Scientist: The target is the bacterial addiction module toxin RelE: MHRLLFTTQAKKDYEALHGKLKAQVDKGLERICKNPHVGKPLGGELKGSRSERVSSFRIIYRIYEKTVEVLVLVIEHRKSVYGGH

The starting binder is a nanobody: QVQLQESGGGTVQPGGSLKLSCSAAPEISFSIRSVGWFRQAPGQEREFVAGISGYGGSTYYADSVKGRFTISRDNAMNAVYLQMNSVKAEDTAVYYCAAGDLFTDPTKEDSFSYWGQGTQVTVSS

The predicted pose of the binder on its target:
């Protein structure tokens, strides 16, 4: 099991979640802790990070294998291709 | 409906030991949540006993139980335990398991979202 670490932004994102979406994000975080490689690798400005999809949101995180840790960077609404830039 | 359920309560002699267990409905995972044990004696307010923070995994104990009680979590079994050693008469109470979210302060009763029904522990000669 990897230990979760949160950036200040990720903690703020998490605390804004409520109801069913929060429950779904909690399950996504659990999946990442059990197997951090479940998320897809990201490129571009987010190279070195991974994305785990949760409903209309995504969890962006980095893996630190040496310390057995996962750093959650943000939890954000997935953008459409048109709106993604 | 019933989201958390305590078990293992009963009668124990002073100086004896007892282990309480807490199980959860499948949608509630203890692995990333703050969890806690609270207790309420007749005529008293419910008080903090022991907790594990979801973020960081630190353990906390009320002064009255420190060194005698141990809280633990088994992620494979999705269970939380309270090992009660060297029990005293003043440990007689209904014990409640609680769970919050990742950042819930495990020492604060008001911060928890999920509670069990309670299990009675009676310490008597």
């Amino acid at each position: 099991m990897h230990r979760l670490l949160f950036t200040t932004q990720a903690k703020k994102d998490y605390e804004a979640l409520h109801g069913k979406l929060k429950a779904q994000v909690d399950k996504g975080l659990e999946r990442i802790c059990k197997n951090p490689h479940v998320g897809k690798p990201l490129g571009g400005e987010l190279k070195g990070s991974r994305s785990e999809r949760v409903s209309s949101f995504r969890i962006i995180y980095r893996i630190y294998e040496k310390t057995v840790e996962v750093l959650v960077l943000v939890i954000e609404h997935r953008k459409s291709v048109y709106g993604g830039h | 409906q019933v989201q958390l359920q305590e078990s293992g309560g009963g009668t124990v002699q002073p100086g004896g030991s007892l282990k309480l267990s807490c199980s959860a409905a499948p949608e509630i995972s203890f692995s990333i949540r703050s969890v806690g044990w609270f207790r309420q004696a007749p005529g008293q307010e419910r008080e903090f006993v022991a907790g594990i923070s979801g973020y960081g995994g630190s353990t906390y104990y009320a002064d009255s139980v420190k060194g005698r009680f141990t809280i633990s979590r088994d992620n494979a079994m999705n269970a939380v335990y309270l090992q009660m050693n060297s029990v005293k008469a003043e440990d007689t109470a209904v014990y409640y398991c609680a769970a919050g979210d990742l950042f819930t302060d495990p020492t604060k009763e008001d911060s928890f979202s999920y509670w069990g029904q309670g299990t009675q522990v009676t310490v008597s000669s």

Where do they meet?

Colleague: With each chain numbered sequentially, not by an antibody scheme, the binder's CDR1 loop lies against a target helix. The binder's S29 and S31 hydrogen-bond to target E30, while its I32 rests on target D26 and its R33 forms a salt bridge with that aspartate. In CDR2, Y55 lies against target L5 and F6 and hydrogen-bonds to the F6 backbone.

In CDR3, D101 touches target Y14 and forms a salt bridge with target K22. Binder L102 contacts target L4, F6 and Y14, bonding to Y14 through its own backbone, and binder F103 sits against target F6, K11 and Y14. All structures and outcomes here are computed predictions about the interface, not measurements.

Scientist: The starting design is our reference. In the first trial, does S31R with I32K weaken or strengthen its grip?

Colleague: Weakens it greatly, by prediction. The serine bonded to target E30 and the isoleucine on target D26 both become long, positive residues. That looks complementary to an acidic patch, but no reliable pose emerges, and the two effects cannot be separated.

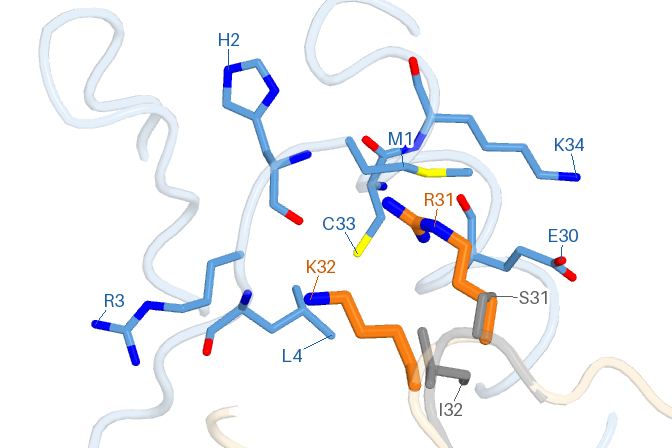
Binder I32K and S31R are overlaid on the earlier pose near target L4, E30 and K34, with old side chains gray, new ones orange and target residues blue. The close-ups each come from a single predicted structure, whose polar contacts are dashed; only those that persist from model to model count as bonds in the text.

Scientist: Tighter or looser binding after I32R with L102R?

Colleague: Much looser, as modelled. Two hydrophobic side chains become charged, including the leucine against target L4, F6 and Y14. Burying a charge there is plausibly costly, though the new contacts are uncertain.

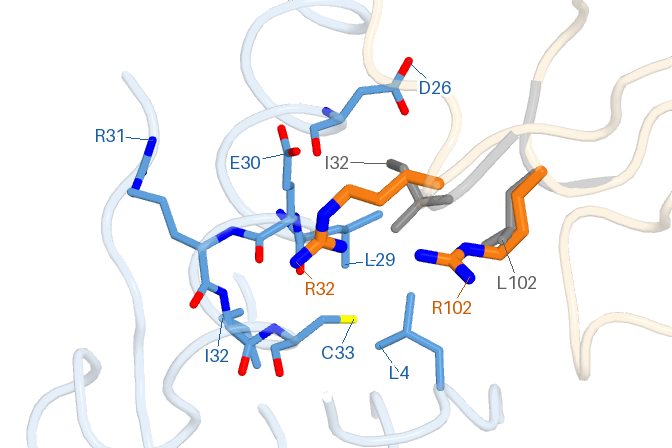
Binder L102R and I32R are overlaid on the earlier pose near target L4, D26 and L29.

Scientist: Should Y55V be avoided?

Colleague: Yes, predicted binding drops. Valine only grazes target L4, L5 and F6 and cannot make tyrosine's bond to the F6 backbone. Binder I32 gains contact with target L4, L29 and E30, but binder L102 loses its backbone bond to target Y14. The losses apparently outweigh the gains.

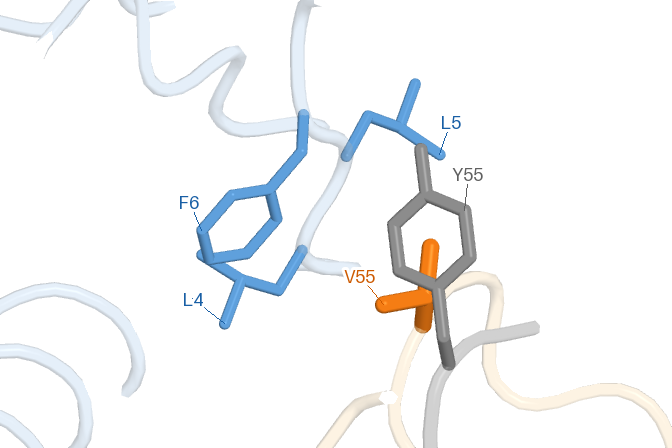
Binder Y55V is shown beside target L4, L5 and F6.

Scientist: Does S29K with I32Y weaken or strengthen the grip?

Colleague: The predicted grip weakens sharply. Lysine replaces a serine bonded to target E30, and a bulky ring replaces the isoleucine on target D26. Without a dependable pose, this trial cannot show which matters.

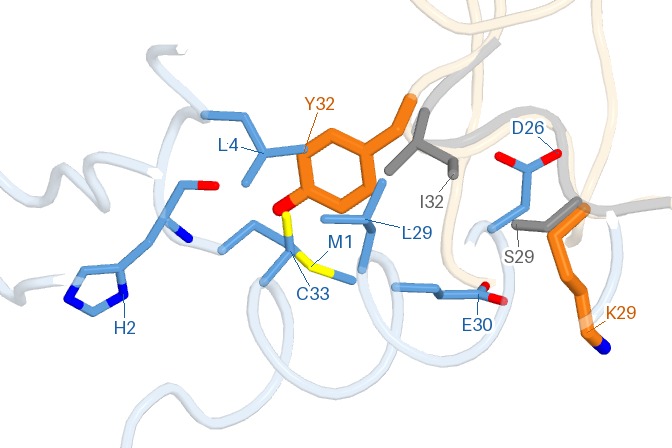
Binder I32Y and S29K are overlaid on the earlier pose near target D26, L29 and E30.

Scientist: Tighter or looser after S31R with Y55R?

Colleague: Far looser in the prediction. The side chains bonding to target E30 and the target F6 backbone are both replaced. Arginine can donate hydrogen bonds too, but its reach is different, and neither new residue can be placed with confidence.

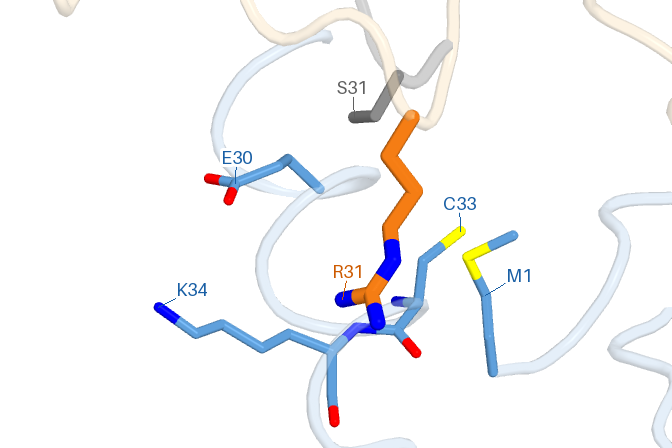
Binder S31R is shown beside target M1, E30, C33 and K34.

Scientist: Should S31R alone be avoided?

Colleague: Yes, computed binding falls steeply. Serine bonds to target E30, whereas arginine finds no trustworthy arrangement. Target K34 is also nearby, so a long, positive side chain may meet repulsion as well as attraction.

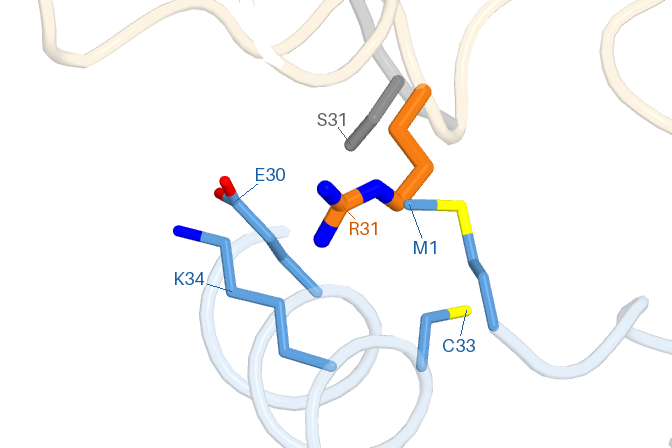
The single binder mutation S31R appears with target M1, E30, C33 and K34.

Scientist: What do the smaller residues of S31G with I32S do to the grip?

Colleague: They are predicted to weaken it severely. Glycine has no side chain to offer target E30, and serine has less surface than isoleucine to lay against target D26. The pose is unresolved, but lost contact is a reasonable guess.

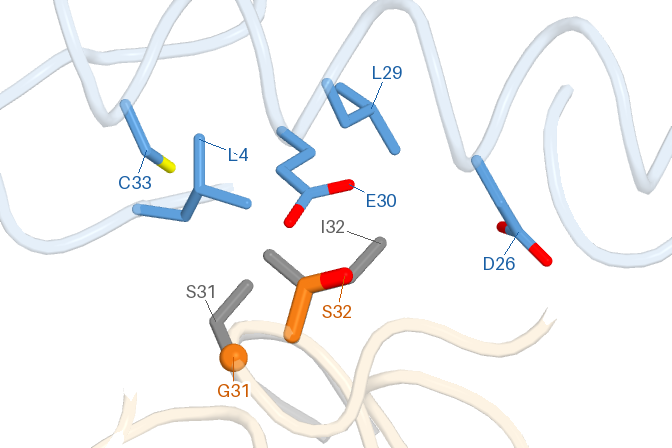
Binder I32S and S31G are overlaid on the earlier pose near target L4, D26 and E30.

Scientist: Should I32Y by itself be avoided?

Colleague: Yes, modelled binding drops a long way. Isoleucine fits against target D26, whereas tyrosine finds no convincing placement. I infer that this spot suits a compact aliphatic group better than a large ring with a polar tip.

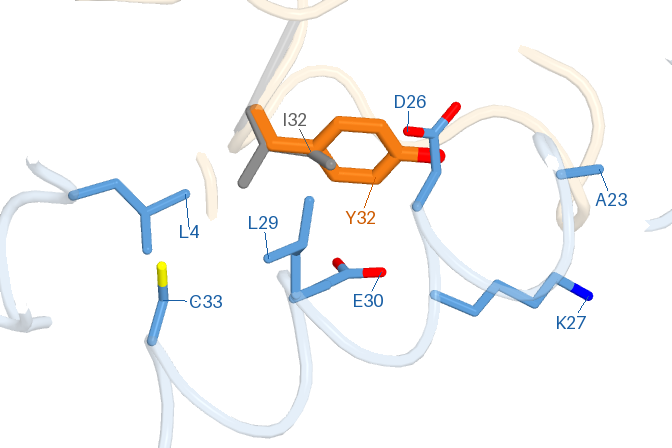
Binder I32Y is overlaid on the earlier pose near target L4, D26, L29 and E30.

Scientist: Does I32N with Y55W weaken or strengthen the hold?

Colleague: Weakens it greatly, according to the prediction. Asparagine brings a polar group to the position beside target D26, and tryptophan trades the hydroxyl bonded to target F6 for a larger ring system. Either could hurt, and their new contacts are unknown.

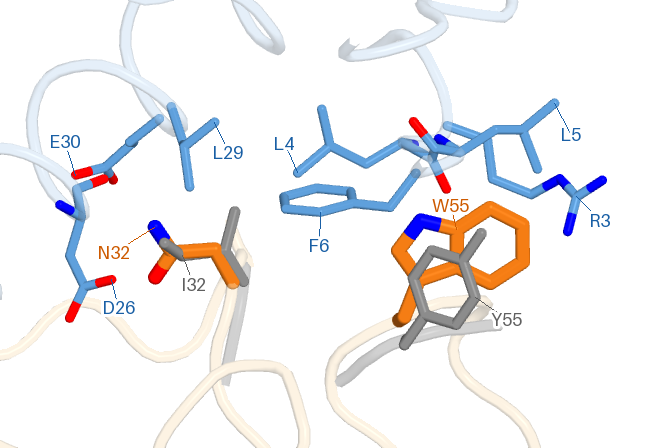
Binder Y55W and I32N are overlaid on the earlier pose near target L5, F6, D26 and L29.

Scientist: Tighter or looser after Y55W with D101Y?

Colleague: Much looser is the expectation. Besides changing the ring against target L5 and F6, this removes the negative charge paired with target K22. No credible pose remains, and the salt bridge's own contribution is not isolated.

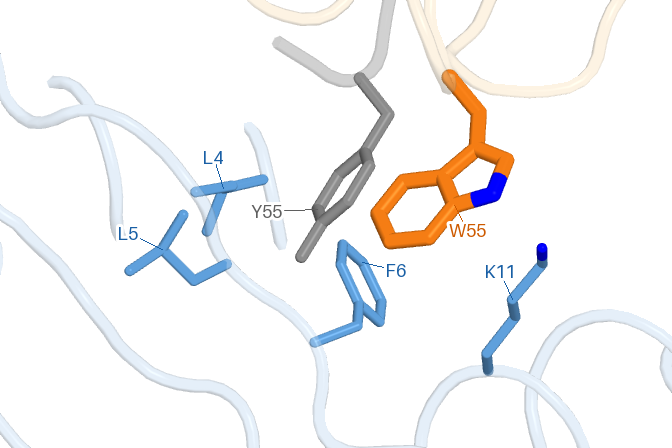
Binder Y55W is shown beside target L4, L5, F6 and K11.

Scientist: Should R33V be avoided?

Colleague: Yes, the predicted loss is large. Valine has neither the charge nor the reach to pair with target D26, and the binder's placement becomes uncertain. As a single mutation, it suggests that this salt bridge is an important anchor.

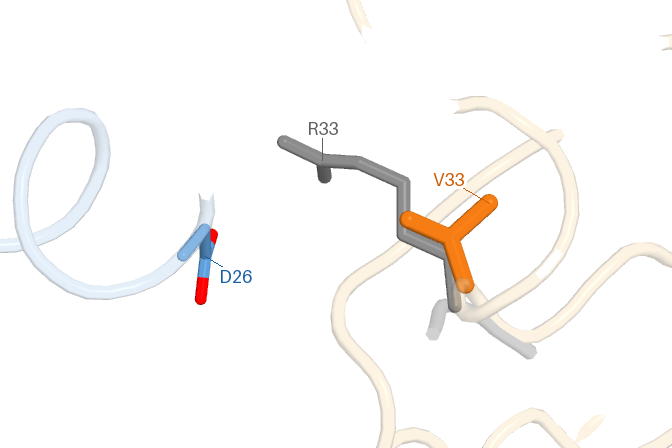
Binder R33V is overlaid on the earlier pose near target D26.

Scientist: Does L102F with F103Y weaken or strengthen the grip?

Colleague: Weakens it, as computed. The original pair covers target L4, F6, K11 and Y14. An extra ring and a hydroxyl might crowd that patch, but the new pose is too doubtful to tell.

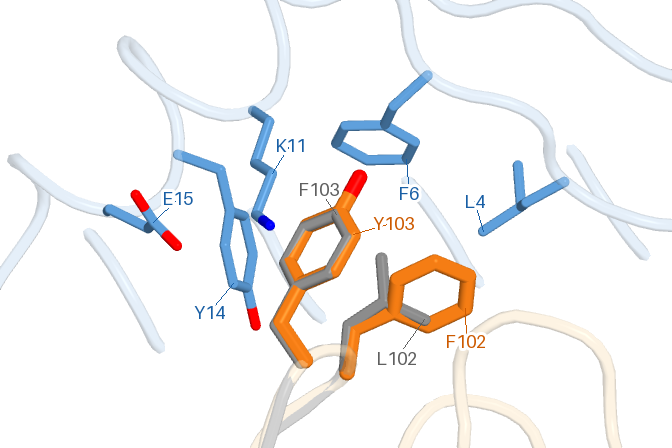
Binder F103Y and L102F are overlaid on the earlier pose near target F6, K11 and Y14.

Scientist: Tighter or looser after Y55F?

Colleague: Far looser, by prediction. Only the hydroxyl bonded to the target F6 backbone is removed, yet no reliable pose survives. Valine also lacks that group and suffers less, so the missing bond does not explain the size of the drop.

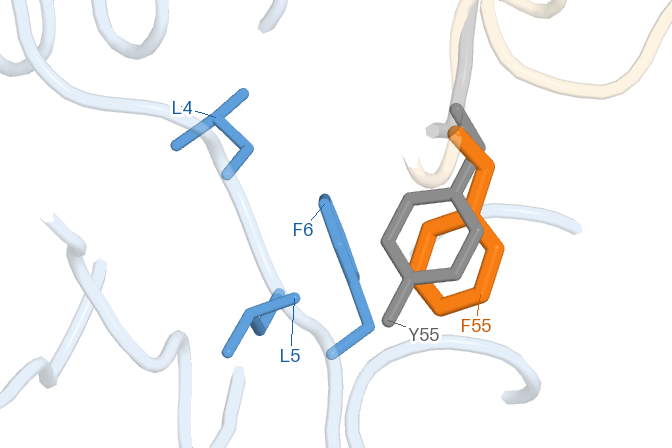
Binder Y55F is shown beside target L4, L5 and F6.

Scientist: Should Y55G with L102V be avoided?

Colleague: No, it boosts predicted binding, and both mutations carry forward as the new reference. In place of tyrosine's contacts with target L5 and F6, binder G55 makes a backbone-to-backbone hydrogen bond with L4 on the target's strand. Binder V102 keeps contact with target F6 and Y14, without leucine's contact with L4 or backbone bond to Y14.

Meanwhile, binder I32 gains target L4 and L29, and the backbone of binder P26 bonds to target K27. Smaller residues may let the loops settle closer, though neither mutation can take the credit alone.

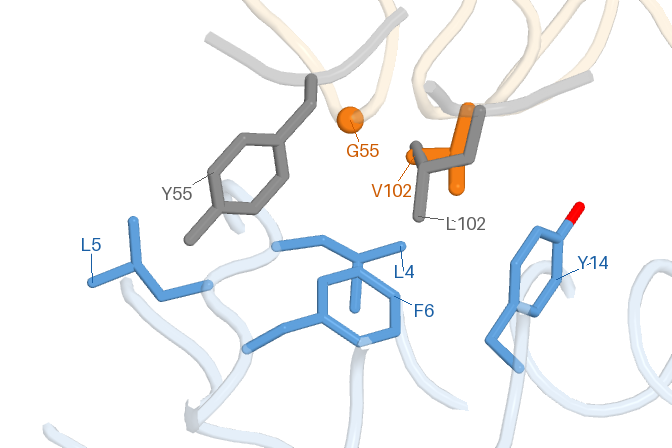
Binder L102V and Y55G are shown beside target L4, L5, F6 and Y14.

Scientist: On this reference, does S31G with I32S weaken or strengthen the grip?

Colleague: Again it weakens greatly in the model. Here binder S31 touches target M1 and bonds to E30, while binder I32 nestles among target L4, D26, L29, E30 and C33. Trimming both probably strips away much of that contact, although the resulting pose is unreliable.

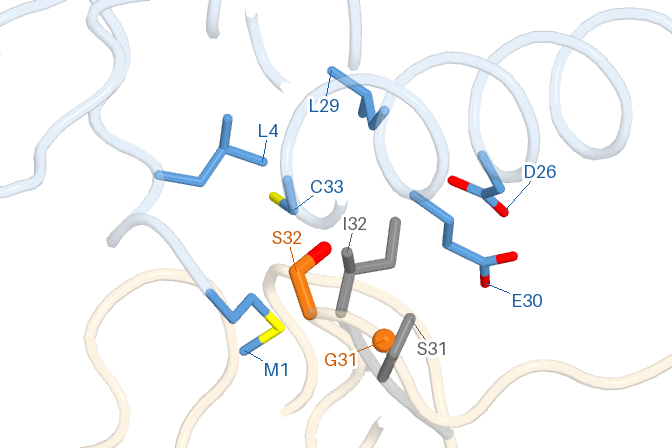
Binder I32S and S31G are shown beside target M1, L4, L29 and E30.

Scientist: Tighter or looser after F103Y alone?

Colleague: Much looser, the prediction says. Phenylalanine lies against target F6, K11 and Y14, and tyrosine has no well-defined placement. Its added hydroxyl may lack room or a bonding partner to repay the loss of surrounding water.

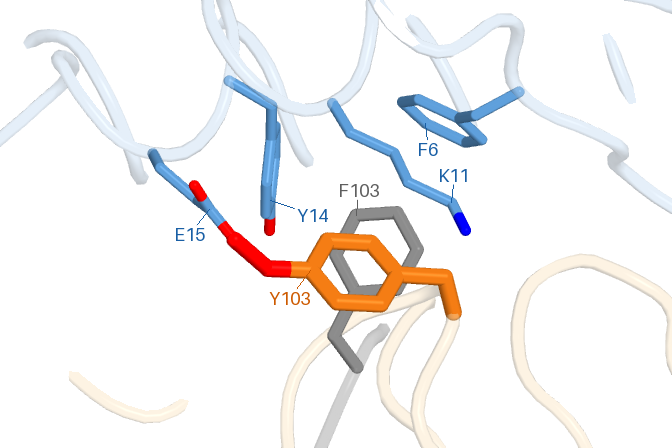
Binder F103Y is shown beside target F6, K11, Y14 and E15.

Scientist: Should S29A with G55Q be avoided?

Colleague: Yes, expected binding drops. Alanine still touches target E30 but loses serine's hydrogen bond. Glutamine merely brushes target L4, L5 and F6, without glycine's backbone bond to L4. A side chain may obstruct the approach to the strand, but this trial cannot apportion the loss.

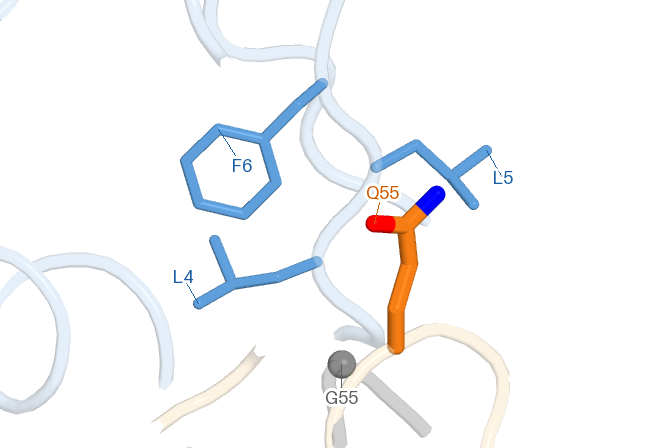
Binder G55Q is shown near target L4, L5 and F6, with the old binder overlaid on the new pose.

Scientist: Does I32N alone weaken or strengthen the grip?

Colleague: Weakens it severely, as modelled. Isoleucine fills a pocket formed by target L4, D26, L29, E30 and C33, while asparagine leaves the pose in doubt. The two are similar in size, so the likely cost is putting a polar amide against largely nonpolar surface.

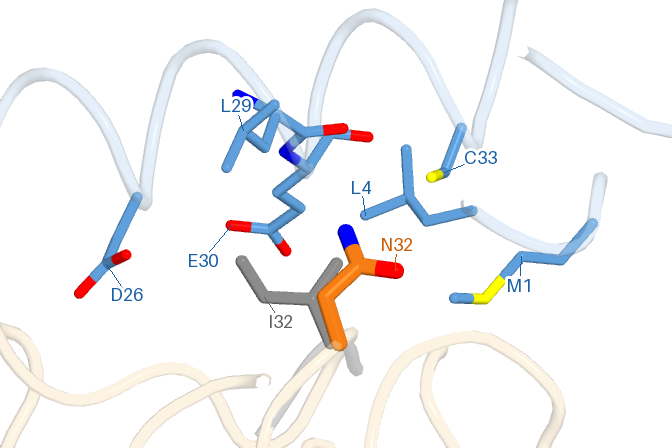
Binder I32N is overlaid on the earlier pose near target L4, D26, L29, E30 and C33.

Scientist: Tighter or looser after S31L?

Colleague: Far tighter in the prediction, so this becomes the reference. Where serine touches target M1 and bonds to E30, leucine lies against target M1, E30 and K34. Methionine and the carbon stretches of glutamate and lysine all offer nonpolar surface. Covering it seems to outweigh losing serine's bond, along with those from binder S29 to target E30 and binder P26 to target K27.

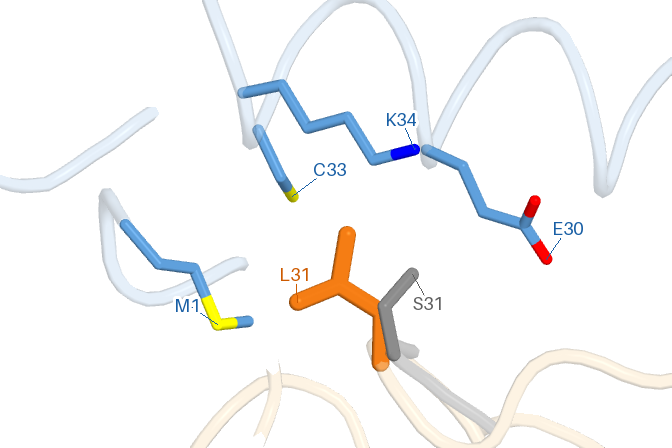
Binder S31L is shown beside target M1, E30, C33 and K34.

Scientist: Which design is best overall?

Colleague: The one carrying S31L, Y55G and L102V. It is predicted to bind far better than the starting design, with a confidently modelled interface. Its sequence is: QVQLQESGGGTVQPGGSLKLSCSAAPEISFLIRSVGWFRQAPGQEREFVAGISGGGGSTYYADSVKGRFTISRDNAMNAVYLQMNSVKAEDTAVYYCAAGDVFTDPTKEDSFSYWGQGTQVTVSS

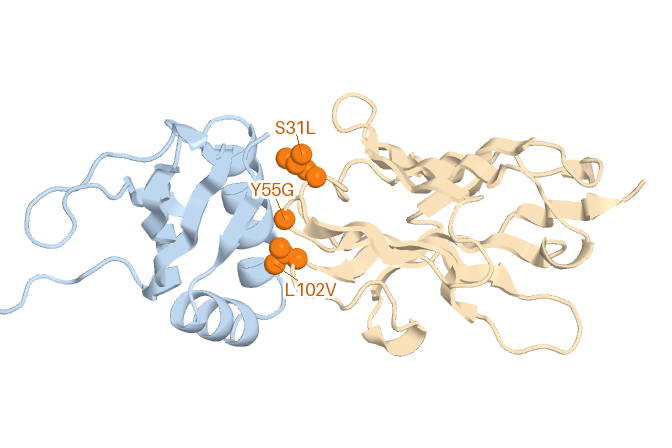
The whole final complex is shown with the target pale blue, the binder pale orange and the side chains that differ from the start as orange spheres.

Scientist: So what does this target want from a binder?

Colleague: The predictions favor well-fitted nonpolar contact held alongside two salt bridges. In CDR1, that means leucine at binder position 31, across target M1, E30 and K34, and isoleucine at 32, in the pocket lined by target L4, L29 and C33. In CDR3, valine at 102 and phenylalanine at 103 cover target F6 and Y14. Binder R33 pairs with target D26 and binder D101 with target K22, though only the arginine is changed on its own. Glycine at binder position 55 bonds to the backbone of target L4, with a benefit seen only together with L102V.

The predictions argue against adding positive charge at binder positions 31 and 32 simply because acidic target residues are close. They also disfavor polar or aromatic replacements at 32, loss of the arginine at 33, phenylalanine or valine in place of tyrosine at 55, and an added hydroxyl at 103.